# Nanobody design against a TIGR04076 family protein

The target is a TIGR04076 family protein from Chloroflexota, possibly a single domain of it.

Target sequence: MARFNDVEIIVDSVMKNECPRGYKVGDRWFVKGGNTPRTEICASAYNSIAPALRVLCMGGKHPWDTEDGSTLAMCPDSNVGLIFKLKKVEAE

Starting nanobody, numbered sequentially along the chain: EVQLVESGGGLVQAGGSLRLSCVASGIEELSLVGAWYRQPPGNERDWVATIFDYNTEYADSVKGRFTVSRDNAKNTLYLQMNSLEPEDTATYYCWDVHHKIWGQGTLVTVSS

Structure prediction before any mutation:
């Protein structure tokens, strides 16, 4: 029986310019059971965050993860500077 | 307690250079993502530069003149400012994206 963490993808920051897709701080996507996000997400953004997402889904961690077990990943659009936070879903 | 302390600000002539430092304390793990902002007198804080791991991004107004860098061993974020212009006069703040904390700021004044 495989166990996967559920993970939330959250827009953490938009540093330079507004996202052309209209993403704003606090927008979120939910990843259940190690699948792809349950709702539509920009394909380029997903491609950039997927390696970090997979590590968290599989119960791993990165050397740079915060104390709460979250990690940051950057959108590939250098004109936007959008940063995602990836966070394991707490049981609540 | 997590704190960021900026230093290196001062009065400089146009065309000069300054290097700002931002030292993090109360954090055992280095933040992967850091940023510099500046607040010109009477204006809002403007984004200046971001460093994410080894990737850097700059506001158009400072590109080619400013360089952000990080020294992981010293838990320190740097901003090298070259070819300074009077328009660069501002209080400069560092921002830790993970912890959502600001430093106290360091004033840079560029005179003509």

All structures here are predicted, and every binding outcome is computed from their interfaces rather than measured.

## 1. Phe52Tyr

Q: What does Phe52Tyr, in the nanobody's CDR2, do to the starting design?

A: It ranks worse, and the starting design remains the incumbent. Phe52 rests on the target's Leu72, Ala73 and Met74, a nonpolar stretch of strand. The variant yields no reliable pose, but a plausible inference is that the added hydroxyl suits this greasy surface poorly.

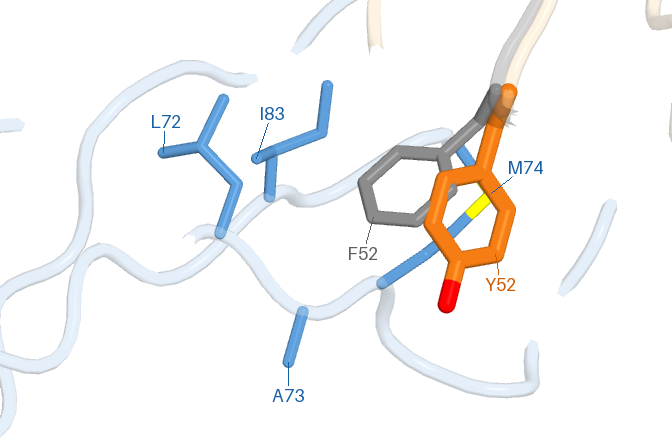
Phe52Tyr laid onto the earlier pose near target Leu72, Ala73, Met74 and Ile83, with the old side chain gray, the new one orange and target residues blue. Throughout, dashed lines are the polar contacts of just the one model drawn; the text follows the consensus of the predictions, so the two can differ.

## 2. Phe52Lys

Q: How does Phe52Lys fare at the same position?

A: The calculation disfavors it. Again the binder cannot be placed with confidence. Lysine trades a flat ring for a flexible, charged chain, probably a poor partner for the target's Leu72 and Met74.

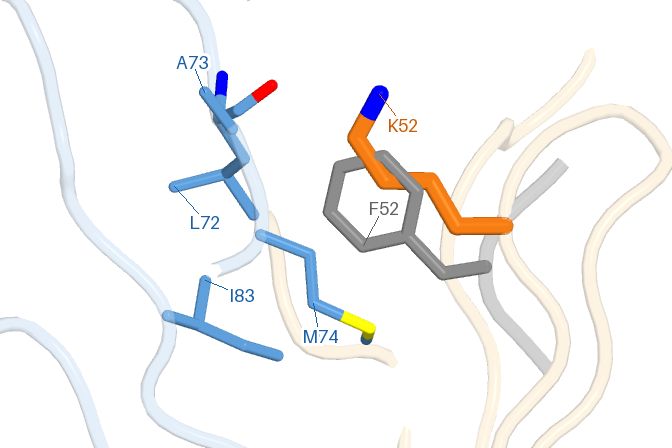
Phe52Lys beside target Leu72, Ala73, Met74 and Ile83.

## 3. Thr50Leu and Asn55Arg

Q: What happens when CDR2 takes Thr50Leu and Asn55Arg together?

A: The variant is predicted to bind better and becomes the incumbent. Thr50 touches only Met15 on the target, whereas the larger, nonpolar Leu50 also reaches Met74 and Ile83. Asn55 has no lasting contact, but Arg55 lies against target Met74 and Pro76 and hydrogen-bonds to the backbone of Cys75.

Elsewhere, the binder's Glu57 picks up target Met74, while its Tyr37 loses Met15. Both substitutions add contacts, so neither can take the credit alone.

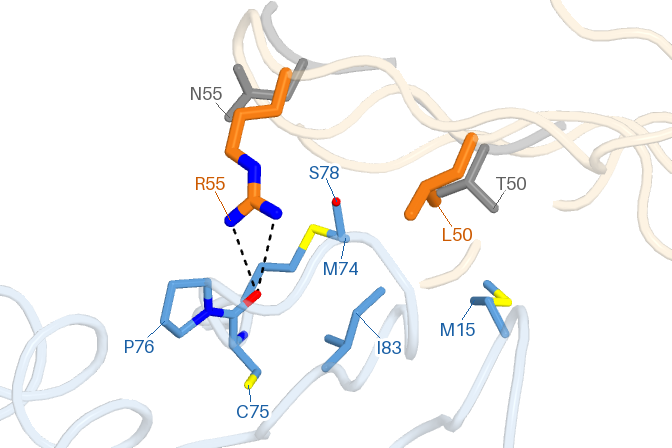
Thr50Leu and Asn55Arg with target Met15, Met74, Cys75, Pro76, Ser78 and Ile83.

## 4. Ala35Ile, Glu57Tyr and Trp95Val

Q: How does the combination of Ala35Ile in CDR1, Glu57Tyr in CDR2 and Trp95Val in CDR3 compare?

A: It ranks far worse. In the incumbent, Ala35 and Trp95 only graze the target's Met15, and Glu57 sits against its Met74 and Ser78. The variant has no dependable pose. Such large changes in side-chain size might disturb the nanobody's own packing, but the cause cannot be isolated.

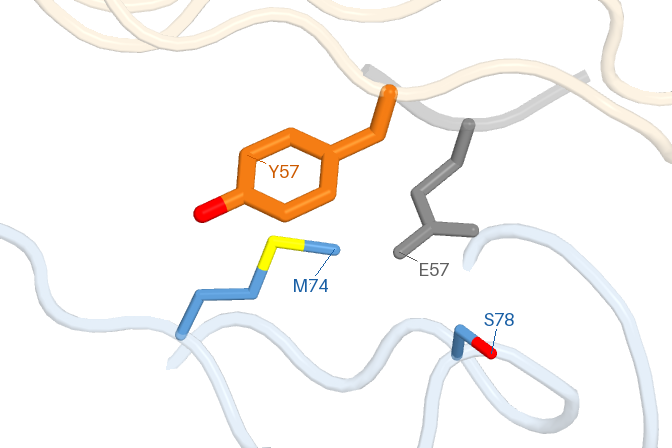
Glu57Tyr near target Met74 and Ser78.

## 5. Phe52His

Q: What is the effect of Phe52His?

A: The predicted effect is negative. Phe52 now covers the target's Leu72, Ala73, Met74 and Ile83, and His52 keeps only Met74. The binder's His98 gains a hydrogen bond to target Thr66, evidently without making up the loss. A smaller, more polar ring seems to cover this patch less well.

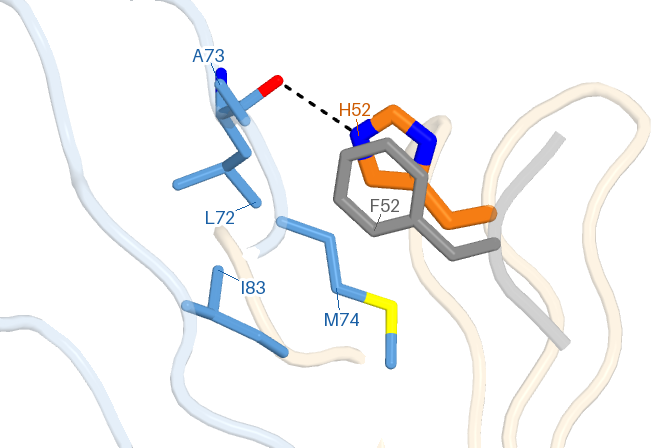
Phe52His with target Leu72, Ala73, Met74 and Ile83.

## 6. Leu50Met, Phe52Arg and Tyr58Gln

Q: Where do Leu50Met, Phe52Arg and Tyr58Gln, all in CDR2, leave the design?

A: The calculation strongly disfavors them. No trustworthy pose emerges to compare with the incumbent's, where Leu50 and Phe52 share the target's Met74 and Ile83, and Tyr58 makes a backbone hydrogen bond with its Lys16. The charge at 52 is a reasonable suspect, given the lysine result, though the other substitutions may contribute.

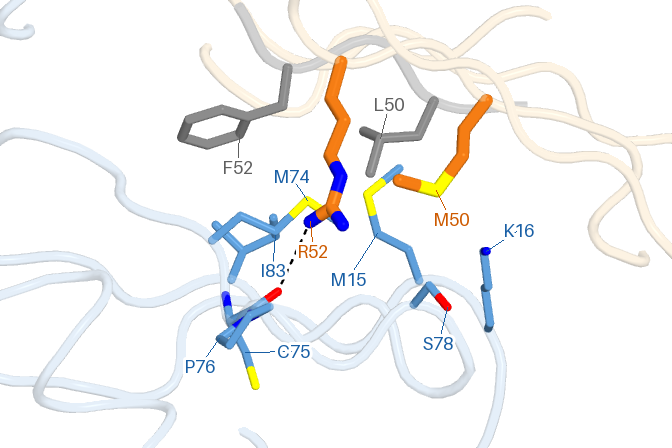
Phe52Arg and Leu50Met amid target Met15, Lys16, Met74, Cys75, Pro76, Ser78 and Ile83.

## 7. Leu32Trp, Phe52Thr and Glu57Asp

Q: What comes of joining Leu32Trp in CDR1 with Phe52Thr and Glu57Asp?

A: This variant is predicted to bind much worse. It enlarges the residue that meets the target's Trp64 and shortens both the ring over Leu72 and the acid beside Ser78. Its placement is too uncertain to read new contacts. Lost nonpolar coverage at 52 would fit the earlier results, but remains an inference.

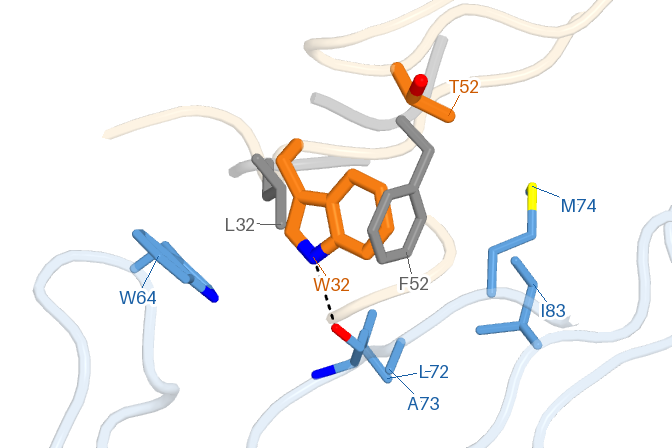
Phe52Thr and Leu32Trp with target Trp64, Leu72, Ala73, Met74 and Ile83.

## 8. Tyr58Leu

Q: What does Tyr58Leu do on its own?

A: It ranks about the same, so the incumbent keeps Tyr58. Both residues make the backbone hydrogen bond with the target's Lys16. Main-chain atoms survive a side-chain swap, which probably explains the tolerance.

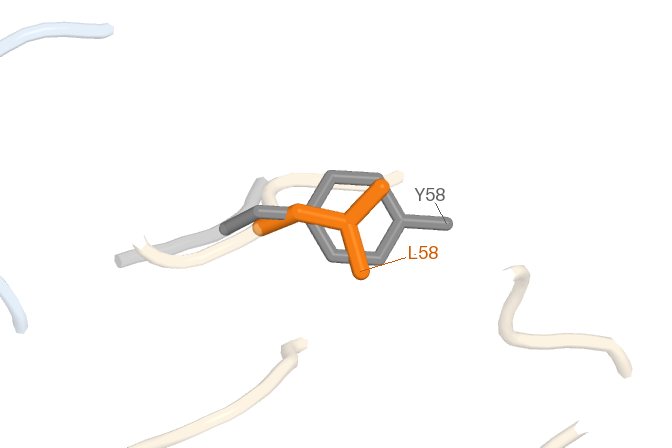
Tyr58Leu, with no target residue near enough to draw.

## 9. Lys100Val

Q: How does the design respond to Lys100Val in CDR3?

A: The predicted effect is strongly negative. Lys100 forms a salt bridge with Asp12, on a strand of the target. Valine is short and uncharged and cannot replace that pairing. The variant has no convincing pose, suggesting that the bridge helps to position the binder.

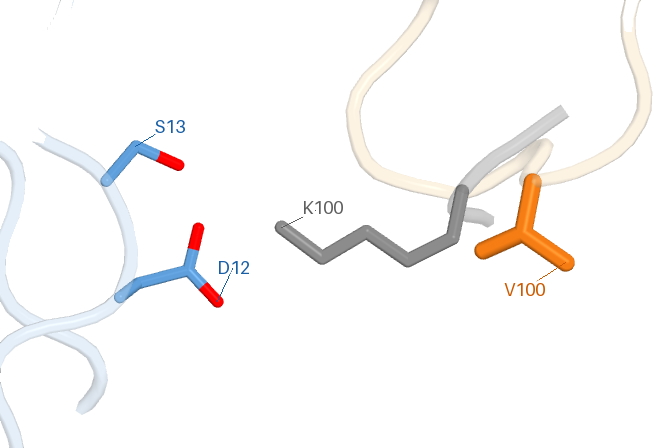
Lys100Val laid onto the earlier pose near target Asp12 and Ser13.

## 10. Leu50Arg

Q: And what about Leu50Arg?

A: It ranks far worse, with no reliable pose. Leu50 nestles among the target's Met15, Met74 and Ile83. Arginine would bring a bulky, charged group into those nonpolar surroundings, probably at a steep cost in lost hydration.

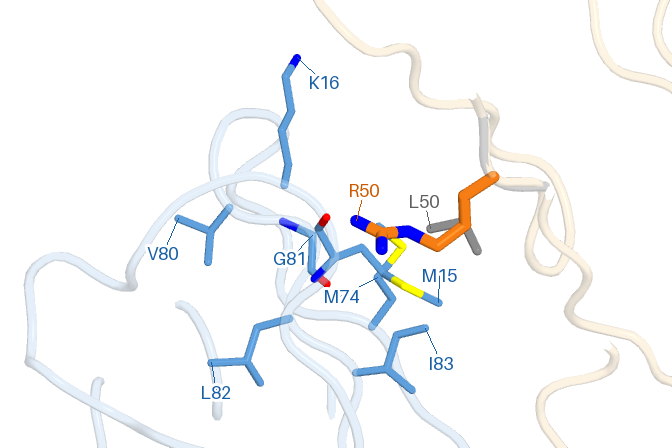
Leu50Arg laid onto the earlier pose among target Met15, Lys16, Met74, Val80, Gly81, Leu82 and Ile83.

## 11. Glu57Met

Q: What does the calculation make of Glu57Met?

A: It favors the variant, which becomes the incumbent. Met57 keeps glutamate's contacts with the target's Met74 and Ser78 and extends to Lys16 and Gly81. A flexible, uncharged chain seems to settle against these residues more readily than a carboxylate does.

Other binder residues gain too. Tyr37 returns to target Met15, Arg55 hydrogen-bonds to the backbone of Met74, and His98 reaches Asp65.

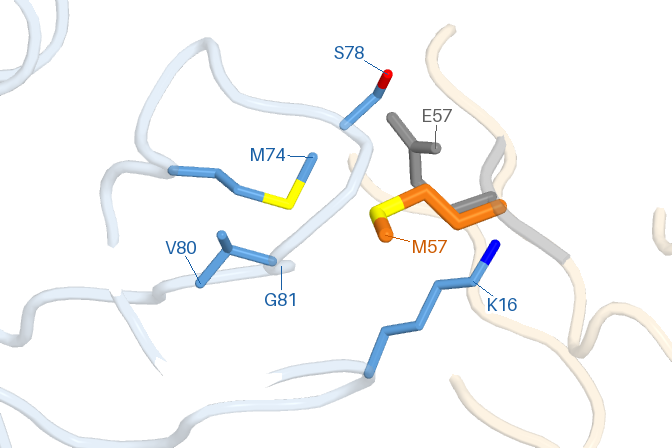
Glu57Met with target Lys16, Met74, Ser78, Val80 and Gly81.

## 12. His98Asn

Q: How does His98Asn in CDR3 compare with the incumbent?

A: It is predicted to bind worse. His98 lies against the target's Asp65, Thr66, Thr71 and Leu72, and hydrogen-bonds to both the backbone and side chain of Ser70. Asn98 retains only the packing on Thr66 and Leu72. Although asparagine can form hydrogen bonds, it apparently lacks the ring's reach and shape.

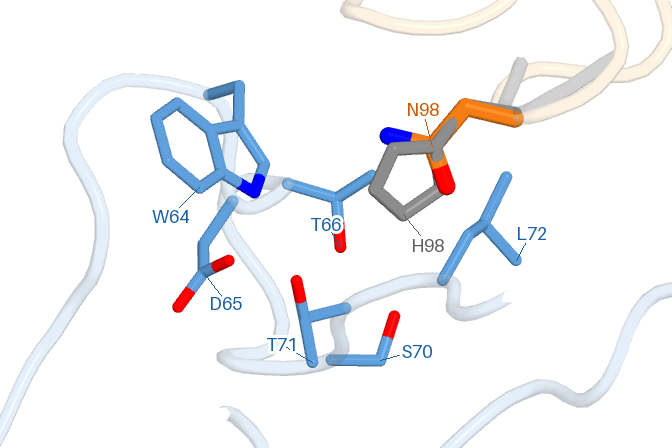
His98Asn with target Trp64, Asp65, Thr66, Ser70, Thr71 and Leu72.

## 13. Leu32Phe

Q: What follows from Leu32Phe in CDR1?

A: The predicted effect is roughly neutral, and Leu32 stays. Leucine touches the target's Trp64, while phenylalanine finds no consistent partner. The binder's His98 also loses target Asp65 and its bond to the Ser70 backbone. The contacts do not explain why these losses cost so little.

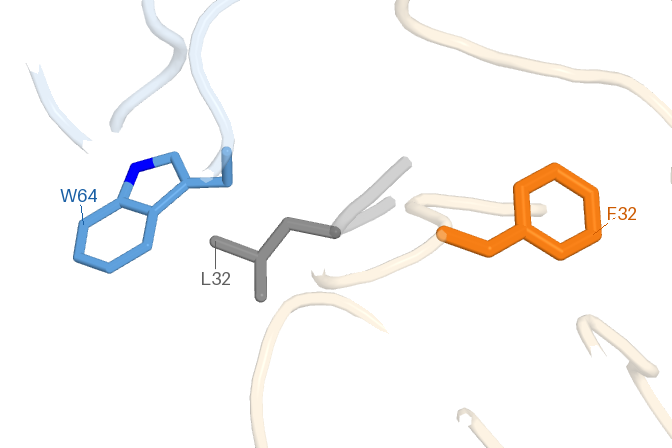
Leu32Phe near target Trp64.

## 14. Phe52His with Met57 present

Q: How does Phe52His fare now that the incumbent carries Met57?

A: It ranks far worse. His52 touches the target's Ala73 and Met74 and hydrogen-bonds to the Leu72 backbone, but gives up phenylalanine's packing on Leu72 and Ile83. The binder's Leu50 also loses Ile83, and His98 loses Asp65 and the Ser70 backbone bond.

In return, binder Val97 meets target Leu72 and His98 bonds to Thr66. New hydrogen bonds appear to be a poor exchange for nonpolar coverage here.

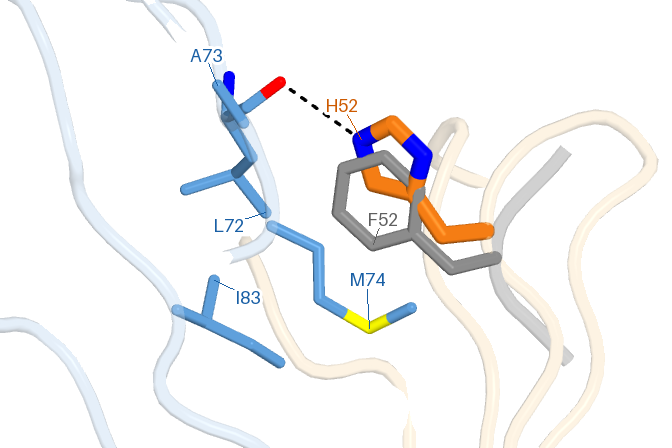
Phe52His against target Leu72, Ala73, Met74 and Ile83.

## 15. Phe52Val and His98Ser

Q: What results from pairing Phe52Val with His98Ser?

A: The pair is heavily disfavored by the calculation. Val52 still meets the target's Leu72, Ala73 and Met74 but falls short of Ile83. Ser98 merely brushes Thr66 and Leu72, without histidine's bonds to Ser70. The binder's Arg55 loses its bonds to the target backbone at Cys75 and Pro76, although Val97 gains Leu72. Both smaller side chains give up contacts, and their shares of the loss cannot be separated.

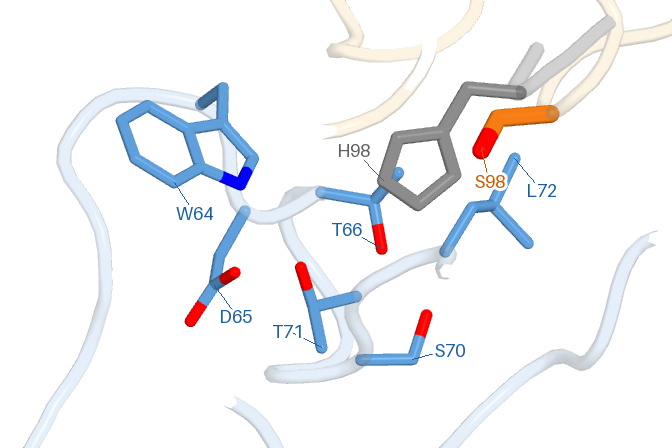
His98Ser with target Trp64, Asp65, Thr66, Ser70, Thr71 and Leu72.

## 16. Glu29Phe, Leu30Phe and Val33Thr

Q: What happens when CDR1 takes Glu29Phe, Leu30Phe and Val33Thr?

A: The variant ranks better and becomes the incumbent. Positions 29 and 30 have no persistent target contact before or after. Thr33 only skims the target's Leu72, where Val33 sits more closely, and the binder's Leu32 now reaches that residue. A shift in the loop is possible, but the contacts do not clearly explain the gain or single out a substitution.

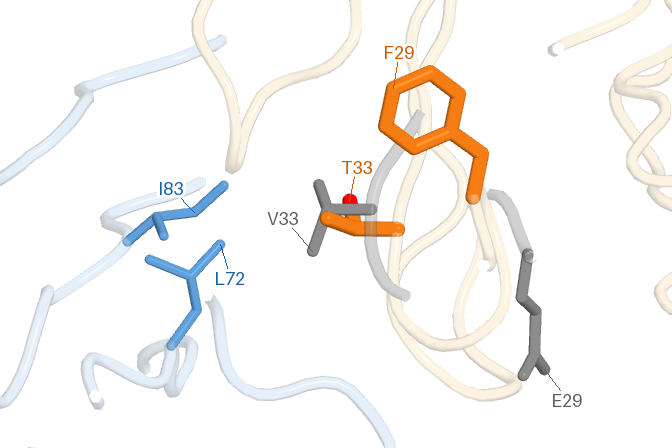
Val33Thr and Glu29Phe with target Leu72 and Ile83.

## What this target wants from a binder

The best design overall carries Glu29Phe, Leu30Phe, Val33Thr, Thr50Leu, Asn55Arg and Glu57Met. It ranks far better than the start, and its predicted interface is moderately confident.

Final sequence: EVQLVESGGGLVQAGGSLRLSCVASGIEFFSLTGAWYRQPPGNERDWVALIFDYRTMYADSVKGRFTVSRDNAKNTLYLQMNSLEPEDTATYYCWDVHHKIWGQGTLVTVSS

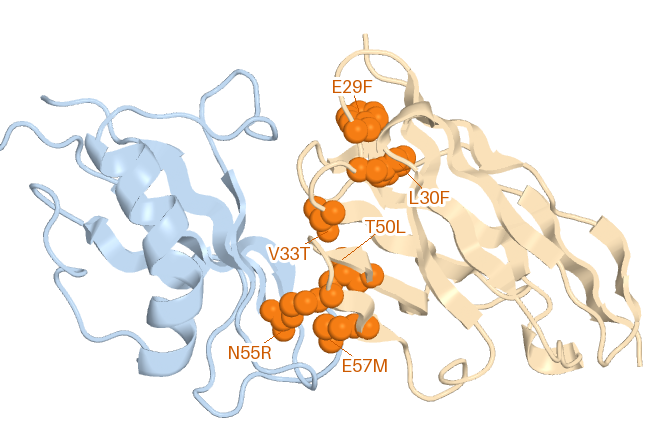
The final complex, with the target pale blue, the binder pale orange and side chains that differ from the start as orange spheres.

The predictions favor nonpolar coverage of the target's Met15, Leu72, Ala73, Met74 and Ile83. The binder supplies it through Phe52 and Leu50, supported by framework Tyr37 and Trp47 on Met15. Every variant that replaces Phe52 ranks worse. Nearby, flexible, uncharged Met57 is preferred to glutamate.

Around this patch, the modelled interface uses specific polar partners. Binder Lys100 pairs with target Asp12, and the His98 ring bonds to target Ser70 while packing on its neighbors. Arg55, introduced together with Leu50, bonds to the target backbone from Met74 to Pro76. Binder Asp60 pairs with target Lys16, though no variant tests that bridge.

Position 58 tolerates leucine and position 32 phenylalanine, while the CDR1 gain is supported only as a set. The predictions argue against charge at 50 or 52, a polar or smaller residue at 52, shrinking His98, and removing the positive charge at 100.